# A Nanobody on an Exposed Strand: Residue-by-Residue Recognition

The target is the 4-methyl-5(B-hydroxyethyl)-thiazole monophosphate biosynthesis protein from Mycoplasmatota, and the binder is a nanobody. Both are numbered sequentially along the chains shown.

Target: MKLLVFIEDFFNDIELVTPLSIWKKSNKFSQIDFYHHSLKSARGQFGFAQINNILNDINLDEYDLVFIPGGRGAQDLRKNFDALDKIKKLLKQETKIAMICDAPNVLSEHKIIDSSFTSFPSDWSKEFRKDNYIKTDLVITSKFMSASSAAVAEKLAYCVLANIFSQQAAIDTFKSITGTTDITYLEHLLIK

Starting binder: QVQLVESGGGLVQAGGSLRLSCAASGFTYRIVIMYWYRQAPGKEREWVAAIDWEDGSTRYADSVKGRFTISRDNAKNTVYLQMNSLKPEDTAVYYCNVLAARGSGIHFAYWGQGTQVTVSA

Structure prediction before any mutation:
Amino acid sequence: MKLLVFIEDFFNDIELVTPLSIWKKSNKFSQIDFYHHSLKSARGQFGFAQINNILNDINLDEYDLVFIPGGRGAQDLRKNFDALDKIKKLLKQETKIAMICDAPNVLSEHKIIDSSFTSFPSDWSKEFRKDNYIKTDLVITSKFMSASSAAVAEKLAYCVLANIFSQQAAIDTFKSITGTTDITYLEHLLIK
Amino acid sequence: QVQLVESGGGLVQAGGSLRLSCAASGFTYRIVIMYWYRQAPGKEREWVAAIDWEDGSTRYADSVKGRFTISRDNAKNTVYLQMNSLKPEDTAVYYCNVLAARGSGIHFAYWGQGTQVTVSA
């Protein structure tokens, strides 16, 4: 399975690195690509992460999951019509989207979200967080997995493993990372 | 198994009425909100109405205010959409959507299969 990351400069380091590290450890993704129409590299907003292998041309049909981190980079995403048009195409193709923090707010602003979602409660996004907005950590729908903030990046990462691959994939990865057999942390992410 | 069973769609003349229902079953988690959405041919799916499962408060899209009424029967886990003064623009597949809470801070939304509403001029 192949993962596509829509990257912007000044992405939130926690929101990118935490899920990608967990997904890398899982060995479930054969390929992880970063996309932006023009950037050659992107920096984390906290200055700890940098992405240097950014593709400027892609075939959307190759990817099974899309991830959109938040951060200050979300303000550039709001104006990135190349990325927004591609995201609209992905939804018509029923490709699943995981998104976090301000990224769901950007999609709501552009009327791309067609179901319940959560996000970071930023002041700029108040008018886009109304009818289908839920104040919670995670909202999981058939097309979207949305997370409210960097504090739930790890939970989102395991939610993706459970819902895209299997409950066992999330369990095996969690045990591998934590060195424990206690899966209480996962309890509500795995049970249908 | 979670199941959402929609019914009540059909063909109706402009100015007519229909009542949609959606029965939810197989939920072991707390239902929080039930929604109606619709999707017209060639258009994006759009929110129509919502009802909070606990306090019964309702919300409506501007395009349907005053014409549509969402209501619930908590004992049957069923939501209704009374559609009055129907217009050709209301022609769409109508979807039930249920938001359920799973523990602290985790919510899942489930879709029904949809029911067709066709409003002739």

The binder covers a surface with three characters. At its centre runs a target strand, Leu138 to Ile140, whose backbone is open to pairing. On one side lie polar loops carrying Asp114, Ser115, Ser116 and Asp131, with Lys143 nearby. On the other is the end of a helix and the tail after it, His188 to Lys192, largely greasy but with exposed backbone.

The binder's CDR3 lies along the strand: Gly105, His107 and Ala109 pair with it backbone to backbone, while Ile106 rests on His188 and Leu189. Framework Arg45 faces Asp114, and Arg59 of CDR2 faces Asp131, each pairing opposite charges.

No binder described here has been made or tested; structures and binding effects alike are computed. Each mutant is compared with the incumbent, the best design so far.

## 1. Phenylalanine 108 to valine

Entry for the phenylalanine 108 to valine variant of this binder. Verdict: a predicted improved binder, which becomes the incumbent.

Phe108, in CDR3, lies against the target's Ile140, and Val108 keeps that contact with a smaller side chain. Nearby, the Arg102 side chain now hydrogen-bonds to the backbone of Leu189, and Ser104 gains a backbone hydrogen bond to Lys155 and touches His188, which Ile106 gives up. Perhaps the smaller residue lets the rest of the loop settle more closely.

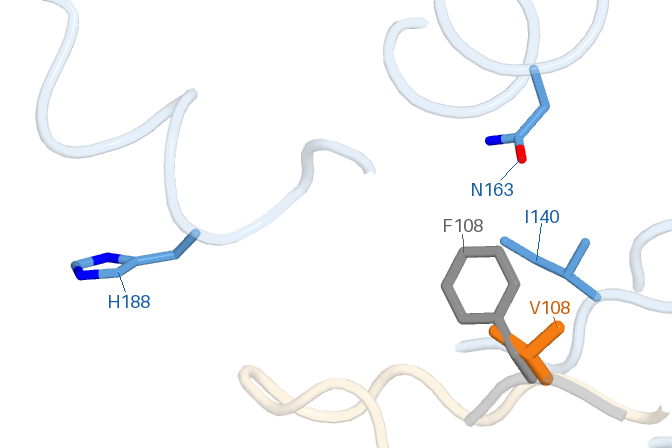
Phenylalanine 108 to valine beside the target's Ile140, Asn163 and His188, with the old side chain gray, the new one orange and the target's residues blue. Only one of the repeated predictions is pictured each time, with dashes for its possible hydrogen bonds; only those that persist from model to model count as bonds in the text.

## 2. Tyrosine 29 to glutamine

The tyrosine 29 to glutamine mutant is built from the incumbent. Toward the target, it is predicted to be neither stronger nor weaker, so the incumbent stands.

The side chain of Tyr29, in CDR1, hydrogen-bonds to the backbone of the target's Lys192; Gln29 makes no lasting contact. Arg102 and Ile106 both move onto His188, though Ile106 leaves Ile140. The tyrosine's contact at this edge probably contributes little, or is offset by those shifts.

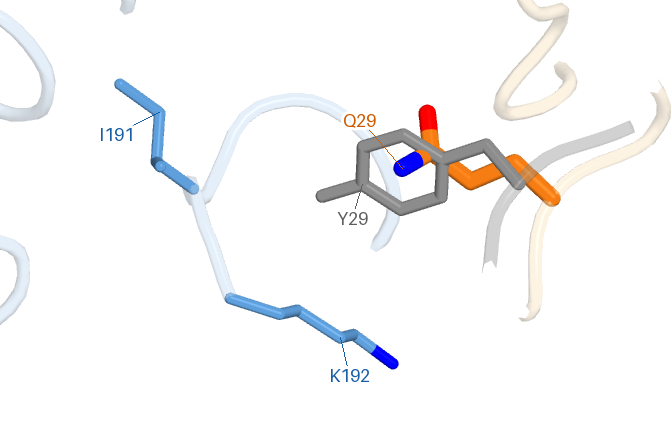
Tyrosine 29 to glutamine near the target's Ile191 and Lys192.

## 3. Tyrosine 29 to phenylalanine, arginine 59 to lysine, leucine 99 to phenylalanine, serine 104 to isoleucine

It is this four-mutation variant that is being evaluated, and the resulting binder is predicted to be a far looser binder of the target than the incumbent, which is retained.

In the incumbent, Tyr29 reaches the backbone of Lys192, Arg59 pairs with Asp131, Leu99 covers Ile134, and Ser104 bonds with Lys155 and His188. For the mutant, the model finds no dependable placement on the target, so none of the new side chains can be assigned contacts. Lysine even preserves the positive charge at position 59. The cause cannot be pinned to any one mutation.

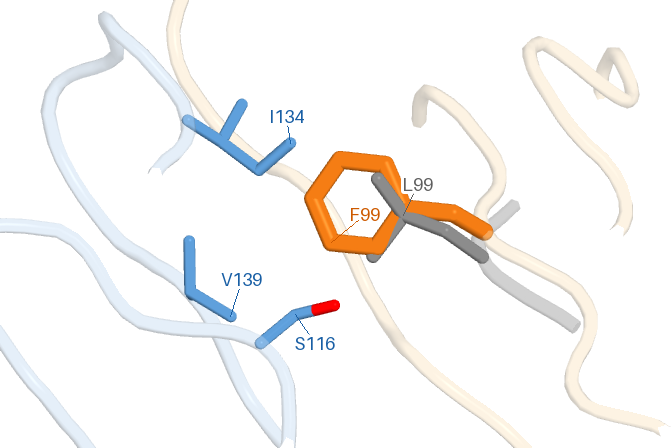
Leucine 99 to phenylalanine near the target's Ser116, Ile134 and Val139.

## 4. Arginine 59 to valine, glycine 103 to serine, serine 104 to tyrosine, valine 108 to histidine

Entry for the variant carrying these four mutations. Verdict: a severely impaired binder, by prediction; the incumbent stays.

Arg59 holds Asp131 by charge, hydrogen bonding and close contact; Val59 only grazes it. Ser103 gains a side-chain hydrogen bond to the backbone of His188, and Arg102 gains one to that of Leu190. Tyr104 keeps the backbone bond to Lys155 but leaves His188. His108 still covers Ile140, while Ala109 loses touch with Thr141. An uncharged valine cannot pair with Asp131, which is a likely contributor, though the mutations were made together.

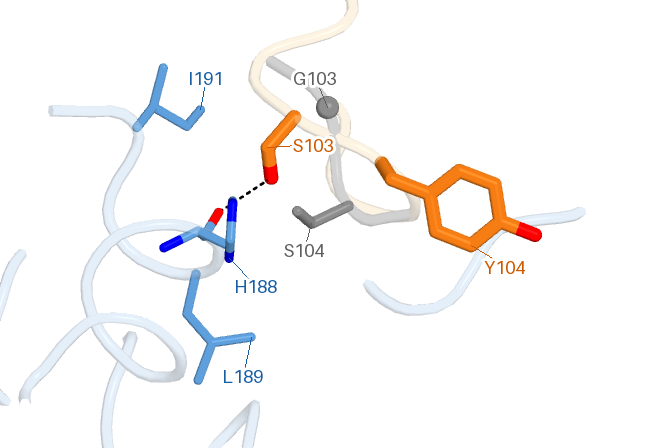
Serine 104 to tyrosine and glycine 103 to serine near the target's His188, Leu189 and Ile191.

## 5. Alanine 109 to aspartate

The alanine 109 to aspartate mutant is built from the incumbent. Toward the target, it is predicted to be the stronger binder, and it becomes the new incumbent.

Residue 109, late in CDR3, pairs backbone to backbone with Ile140 and rests on Thr141 both before and after. Elsewhere, Arg45 gains a side-chain hydrogen bond to the backbone of Asp114 and Leu99 reaches Ser116, while His107 leaves Ile134. A negative charge may suit this polar, lysine-containing edge of the target, although Asp109 shows no new contact of its own.

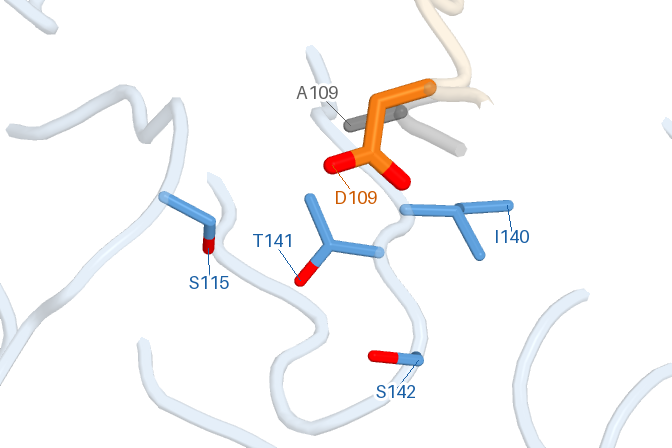
Alanine 109 to aspartate beside the target's Ser115, Ile140, Thr141 and Ser142.

## 6. Histidine 107 to tyrosine

It is histidine 107 to tyrosine that is being evaluated, and the resulting binder is predicted to be as tight a binder of the target as the incumbent, which remains in place.

His107 sits mid-CDR3, pairing through its backbone with Leu138 and Ile140 while its side chain touches and hydrogen-bonds to Thr136. Tyr107 keeps the backbone pairing and the contact with Thr136, loses the side-chain bond, and adds contact with Ile134. The larger aromatic surface plausibly repays the lost hydrogen bond.

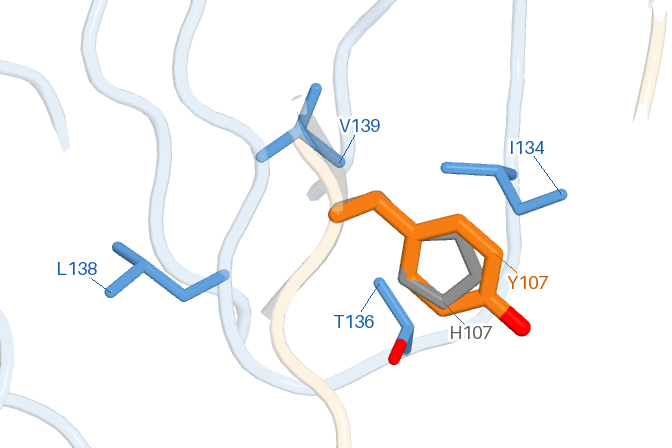
Histidine 107 to tyrosine near the target's Ile134, Thr136, Leu138 and Val139.

## 7. Arginine 59 to asparagine, leucine 99 to tyrosine, glycine 105 to serine, valine 108 to leucine

Entry for the variant carrying these four mutations. Verdict: a severely impaired binder, by prediction; the incumbent is kept.

The incumbent uses Arg59 on Asp131, Leu99 on Ser116 and Ile134, the backbone of Gly105 on Thr136, Asp137 and Leu138, and Val108 on Ile140. In the mutant the modelled docking is too uncertain to assign any of these. Asparagine lacks the charge that answers Asp131, which may matter, but the four changes cannot be separated.

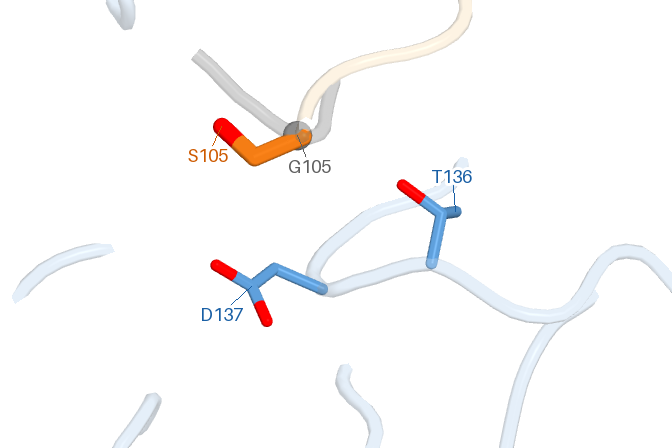
Glycine 105 to serine near the target's Thr136 and Asp137.

## 8. Glutamate 54 to aspartate, alanine 101 to leucine, valine 108 to phenylalanine, aspartate 109 to alanine

The mutant with these four mutations is built from the incumbent. Toward the target, it is predicted to be much the weaker binder, and it is set aside.

Positions 54 and 101 have no lasting target contact before or after. Phe108 still covers Ile140, and Ala109 keeps its pairing with Ile140 and its touch on Thr141. The losses lie elsewhere: Arg45 to the backbone of Asp114, Leu99 to Ser116, and Arg102 to the backbone of Leu189. Positions 108 and 109 return to their starting residues, so losing the compact valine and the negative charge together may explain the drop.

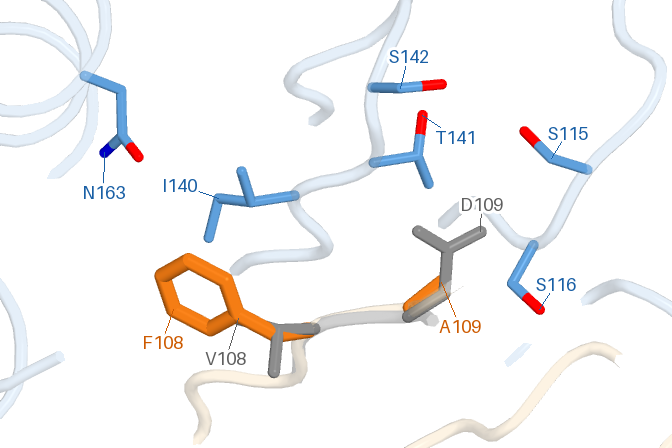
Aspartate 109 to alanine and valine 108 to phenylalanine near the target's Ser115, Ser116, Ile140, Thr141, Ser142 and Asn163.

## 9. Aspartate 109 to phenylalanine

It is aspartate 109 to phenylalanine that is being evaluated, and the resulting binder is predicted to be a far looser binder of the target than the incumbent, which stands.

Phe109 keeps the backbone pairing with Ile140 and covers more of the target than Asp109, touching Ser115 and Ser116 as well as Thr141. His107 also regains Ile134, but Arg45 loses its bond to the backbone of Asp114 and Leu99 leaves Ser116. A greasy ring is probably a poor match for these polar residues.

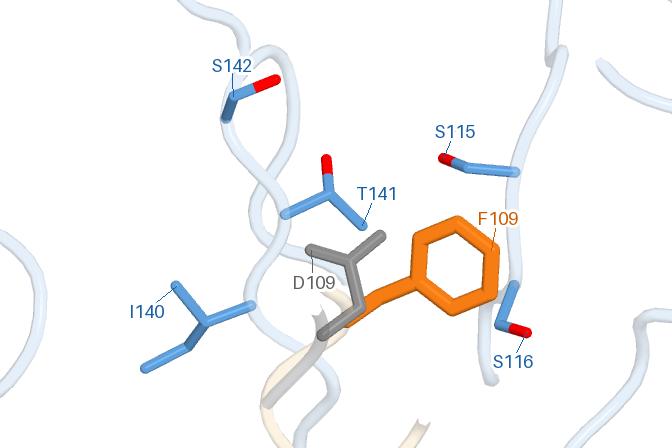
Aspartate 109 to phenylalanine against the target's Ser115, Ser116, Ile140, Thr141 and Ser142.

## 10. Glutamate 54 to alanine

Entry for the glutamate 54 to alanine variant of this binder. Verdict: an equivalent binder, by prediction; the incumbent does not change.

Residue 54, in CDR2, has no steady contact with the target in either form. The modelled charge pairing between Arg59 and Asp131 disappears, yet the prediction does not suffer. With nothing to touch, a charged side chain here probably has little to offer.

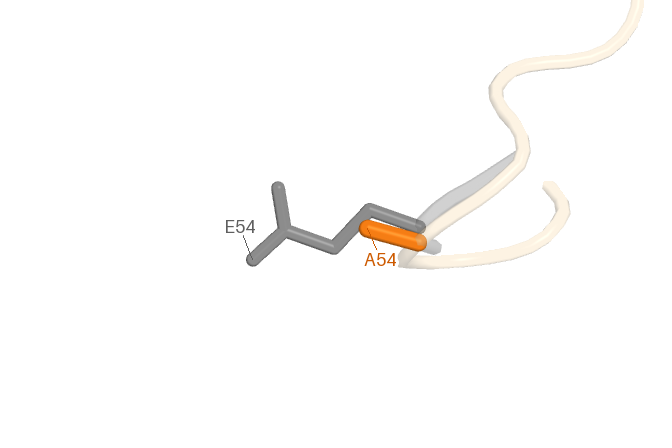
Glutamate 54 to alanine, with no target residue close enough to be drawn.

## 11. Glutamate 54 to alanine, alanine 101 to leucine, arginine 102 to alanine, serine 104 to proline

The mutant with these four mutations is built from the incumbent. Toward the target, it is predicted to be the stronger binder, and all four mutations are carried forward.

Ala54 and Leu101 make no lasting target contact. Arg102 gives up its side-chain bond to the backbone of Leu189 and its contact with Ile191; Ala102 instead bonds through its own backbone to His188. Pro104 still rests on His188 but loses the backbone bond to Lys155, while His107 regains Ile134. Proline restricts backbone motion, so a steadier loop is one possible reason, but the gain belongs to the set.

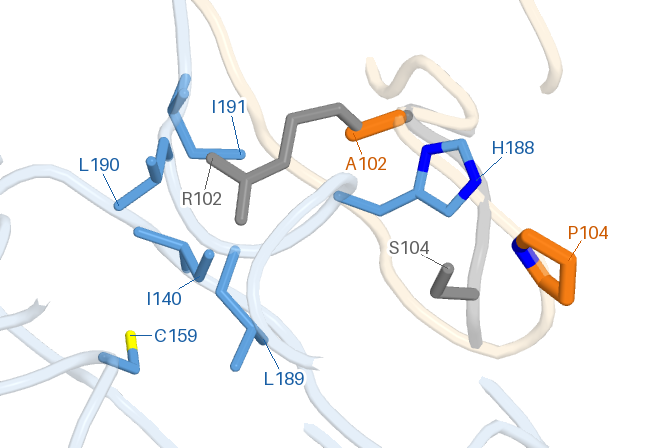
Arginine 102 to alanine and serine 104 to proline near the target's Ile140, Cys159, His188, Leu189, Leu190 and Ile191.

## 12. Aspartate 109 to asparagine

It is aspartate 109 to asparagine that is being evaluated, and the resulting binder is predicted to be a looser binder of the target than the incumbent, which is retained.

Asn109 keeps both the backbone pairing with Ile140 and the contact with Thr141. Around it, Tyr35 loses its hydrogen bond to Ser116, Arg45 its bond to the backbone of Asp114, and Val108 its contact with Ile140. Asparagine is close to aspartate in size but neutral, which suggests that the negative charge itself matters.

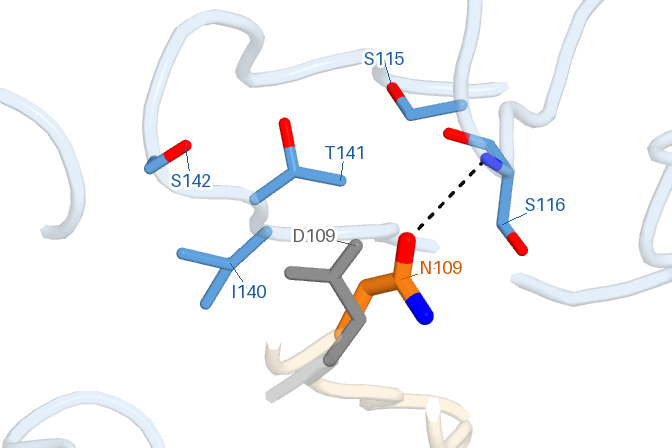
Aspartate 109 to asparagine beside the target's Ser115, Ser116, Ile140, Thr141 and Ser142.

## 13. Glycine 103 to glutamine, proline 104 to tyrosine, histidine 107 to valine, valine 108 to tryptophan

Entry for the variant carrying these four mutations. Verdict: a severely impaired binder, by prediction; the incumbent stays.

Many contacts grow. Gln103 rests on His188, Tyr104 spreads over Tyr185, His188 and Leu189 and bonds through its backbone to Lys155, and Val107 adds Val139. Trp108 keeps Ile140 but exchanges Ile191 for Lys192. Against this, residue 107 loses its side-chain bond to Thr136, and Tyr35 trades Ser116 for the backbone of Asp131. The contacts do not account for so large a drop, and no single mutation can be blamed.

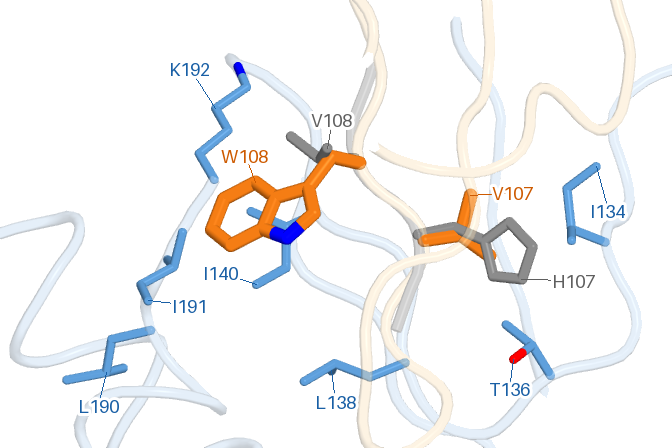
Histidine 107 to valine and valine 108 to tryptophan near the target's Ile134, Thr136, Leu138, Ile140, Leu190, Ile191 and Lys192.

## 14. Glycine 105 to serine

The glycine 105 to serine mutant is built from the incumbent. Toward the target, it is predicted to be neither stronger nor weaker, and the incumbent stands.

Gly105 works entirely through its backbone, bonding to Thr136 and pairing with Asp137 and Leu138. Ser105 preserves all of this and adds contact with Asp137. Serine is small and polar, which probably explains why it is tolerated, but the added touch brings no predicted gain.

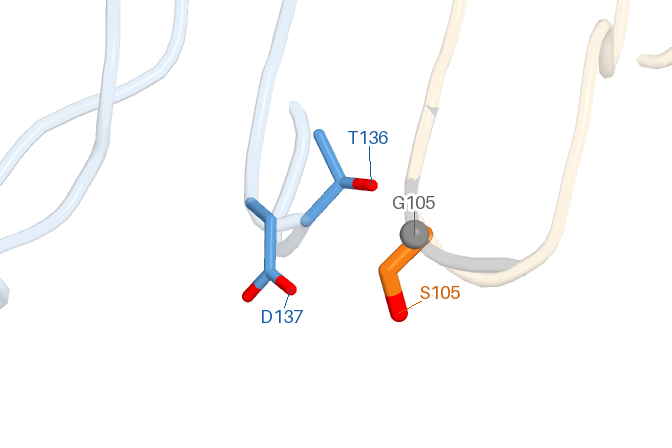
Glycine 105 to serine beside the target's Thr136 and Asp137.

## 15. Glycine 103 to serine

It is glycine 103 to serine that is being evaluated, and the resulting binder is predicted to be as tight a binder of the target as the incumbent, which is unchanged.

Gly103 only skims His188, and Ser103 only skims Ile191. Neighbouring Pro104 loses its contact with His188, without a predicted penalty. A small side chain at this lightly engaged position seems to have little influence.

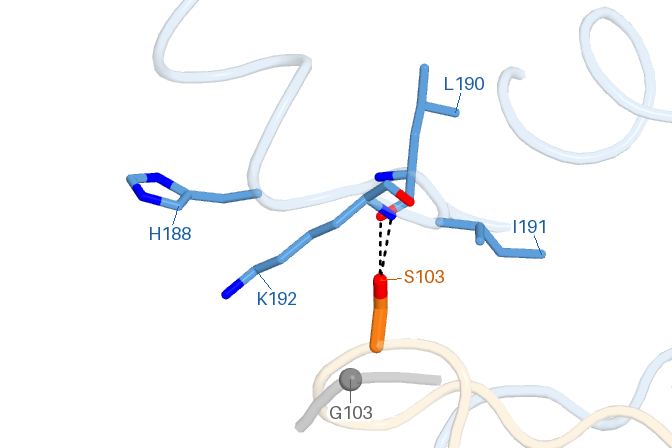
Glycine 103 to serine near the target's His188, Leu190, Ile191 and Lys192.

## 16. Aspartate 109 to isoleucine

Entry for the aspartate 109 to isoleucine variant of this binder. Verdict: a severely impaired binder, by prediction; the incumbent is kept.

Ile109 retains the backbone pairing with Ile140 and the contact with Thr141, and adds Ser116. Arg45 loses its hydrogen bond to the backbone of Asp114. As a greasy side chain without charge, isoleucine is likely ill suited to this polar edge, even with more of the target in reach.

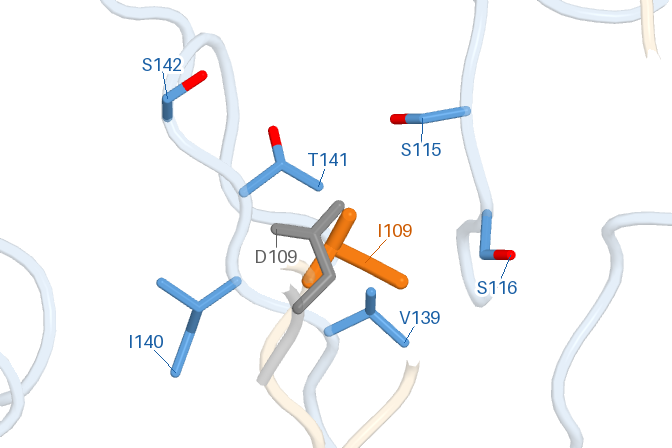
Aspartate 109 to isoleucine near the target's Ser115, Ser116, Val139, Ile140, Thr141 and Ser142.

## 17. Isoleucine 106 to tryptophan

The isoleucine 106 to tryptophan mutant is built from the incumbent. Toward the target, it is predicted to be much the weaker binder, and it is not adopted.

Ile106 rests on His188 and Leu189. Trp106 leaves both of those contacts for Leu138, Ile140, Lys155 and Leu190, and its side chain hydrogen-bonds to the backbone of Leu189; Pro104 also loses His188. Tryptophan is probably too bulky for the place that isoleucine fills.

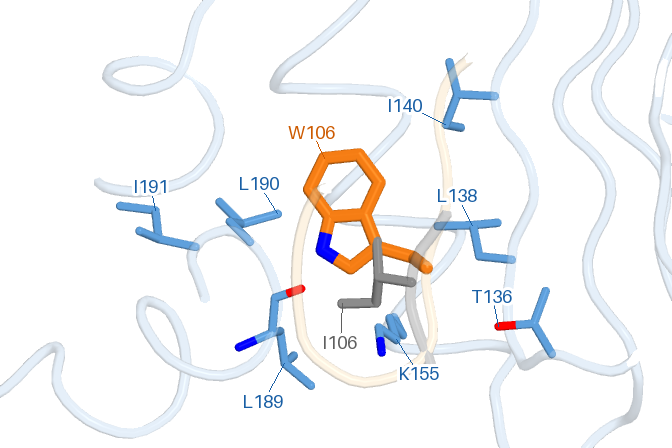
Isoleucine 106 to tryptophan near the target's Thr136, Leu138, Ile140, Lys155, Leu189, Leu190 and Ile191.

## The best design

The overall best is the mutant from section 11. It carries glutamate 54 to alanine, alanine 101 to leucine, arginine 102 to alanine, serine 104 to proline, phenylalanine 108 to valine and alanine 109 to aspartate, and is predicted to bind far better than the starting design.

Final binder: QVQLVESGGGLVQAGGSLRLSCAASGFTYRIVIMYWYRQAPGKEREWVAAIDWADGSTRYADSVKGRFTISRDNAKNTVYLQMNSLKPEDTAVYYCNVLALAGPGIHVDYWGQGTQVTVSA

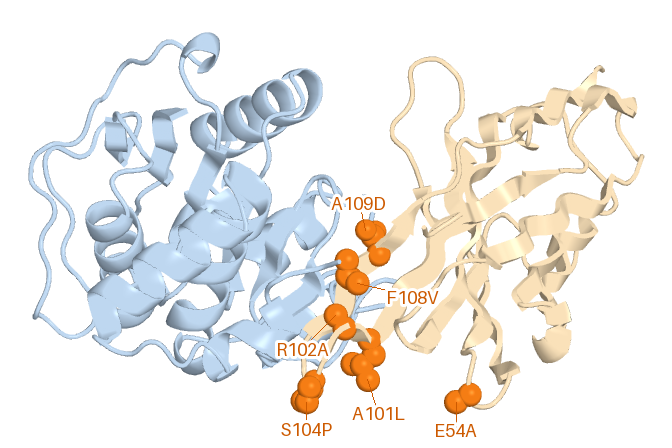
The whole final complex, with the target pale blue, the binder pale orange and the side chains that differ from the start shown as orange spheres.

## What this target wants from a binder

The predictions favor a CDR3 that lies along the target's Leu138 to Ile140 strand and pairs with its backbone through positions 105, 107 and 109. That pairing is not sufficient: it survives in several mutants predicted to be far weaker.

Position 109 gives the clearest lesson. It favors aspartate; asparagine is predicted worse, and phenylalanine and isoleucine far worse, despite touching more of the target. Position 108 favors compact valine over phenylalanine against Ile140; its other replacements were tried only in combination. Position 106 favors isoleucine on His188 and Leu189, with tryptophan to be avoided. Position 107 accepts histidine or tyrosine, and 105 accepts glycine or serine.

At the polar loops, arginines 45 and 59 are well placed to answer Asp114 and Asp131. Position 45 was never varied, and every replacement of Arg59 came in a poor combination, so keeping both is prudent rather than proven. Alanine 102 and proline 104 belong to a favorable set whose separate effects are unknown. Positions 29, 54 and 103 tolerate the single changes tried.

Above all, the predictions favor matching character over adding contact: negative charge at 109, compact greasy residues at 106 and 108, and no bulky side chain merely to cover more surface.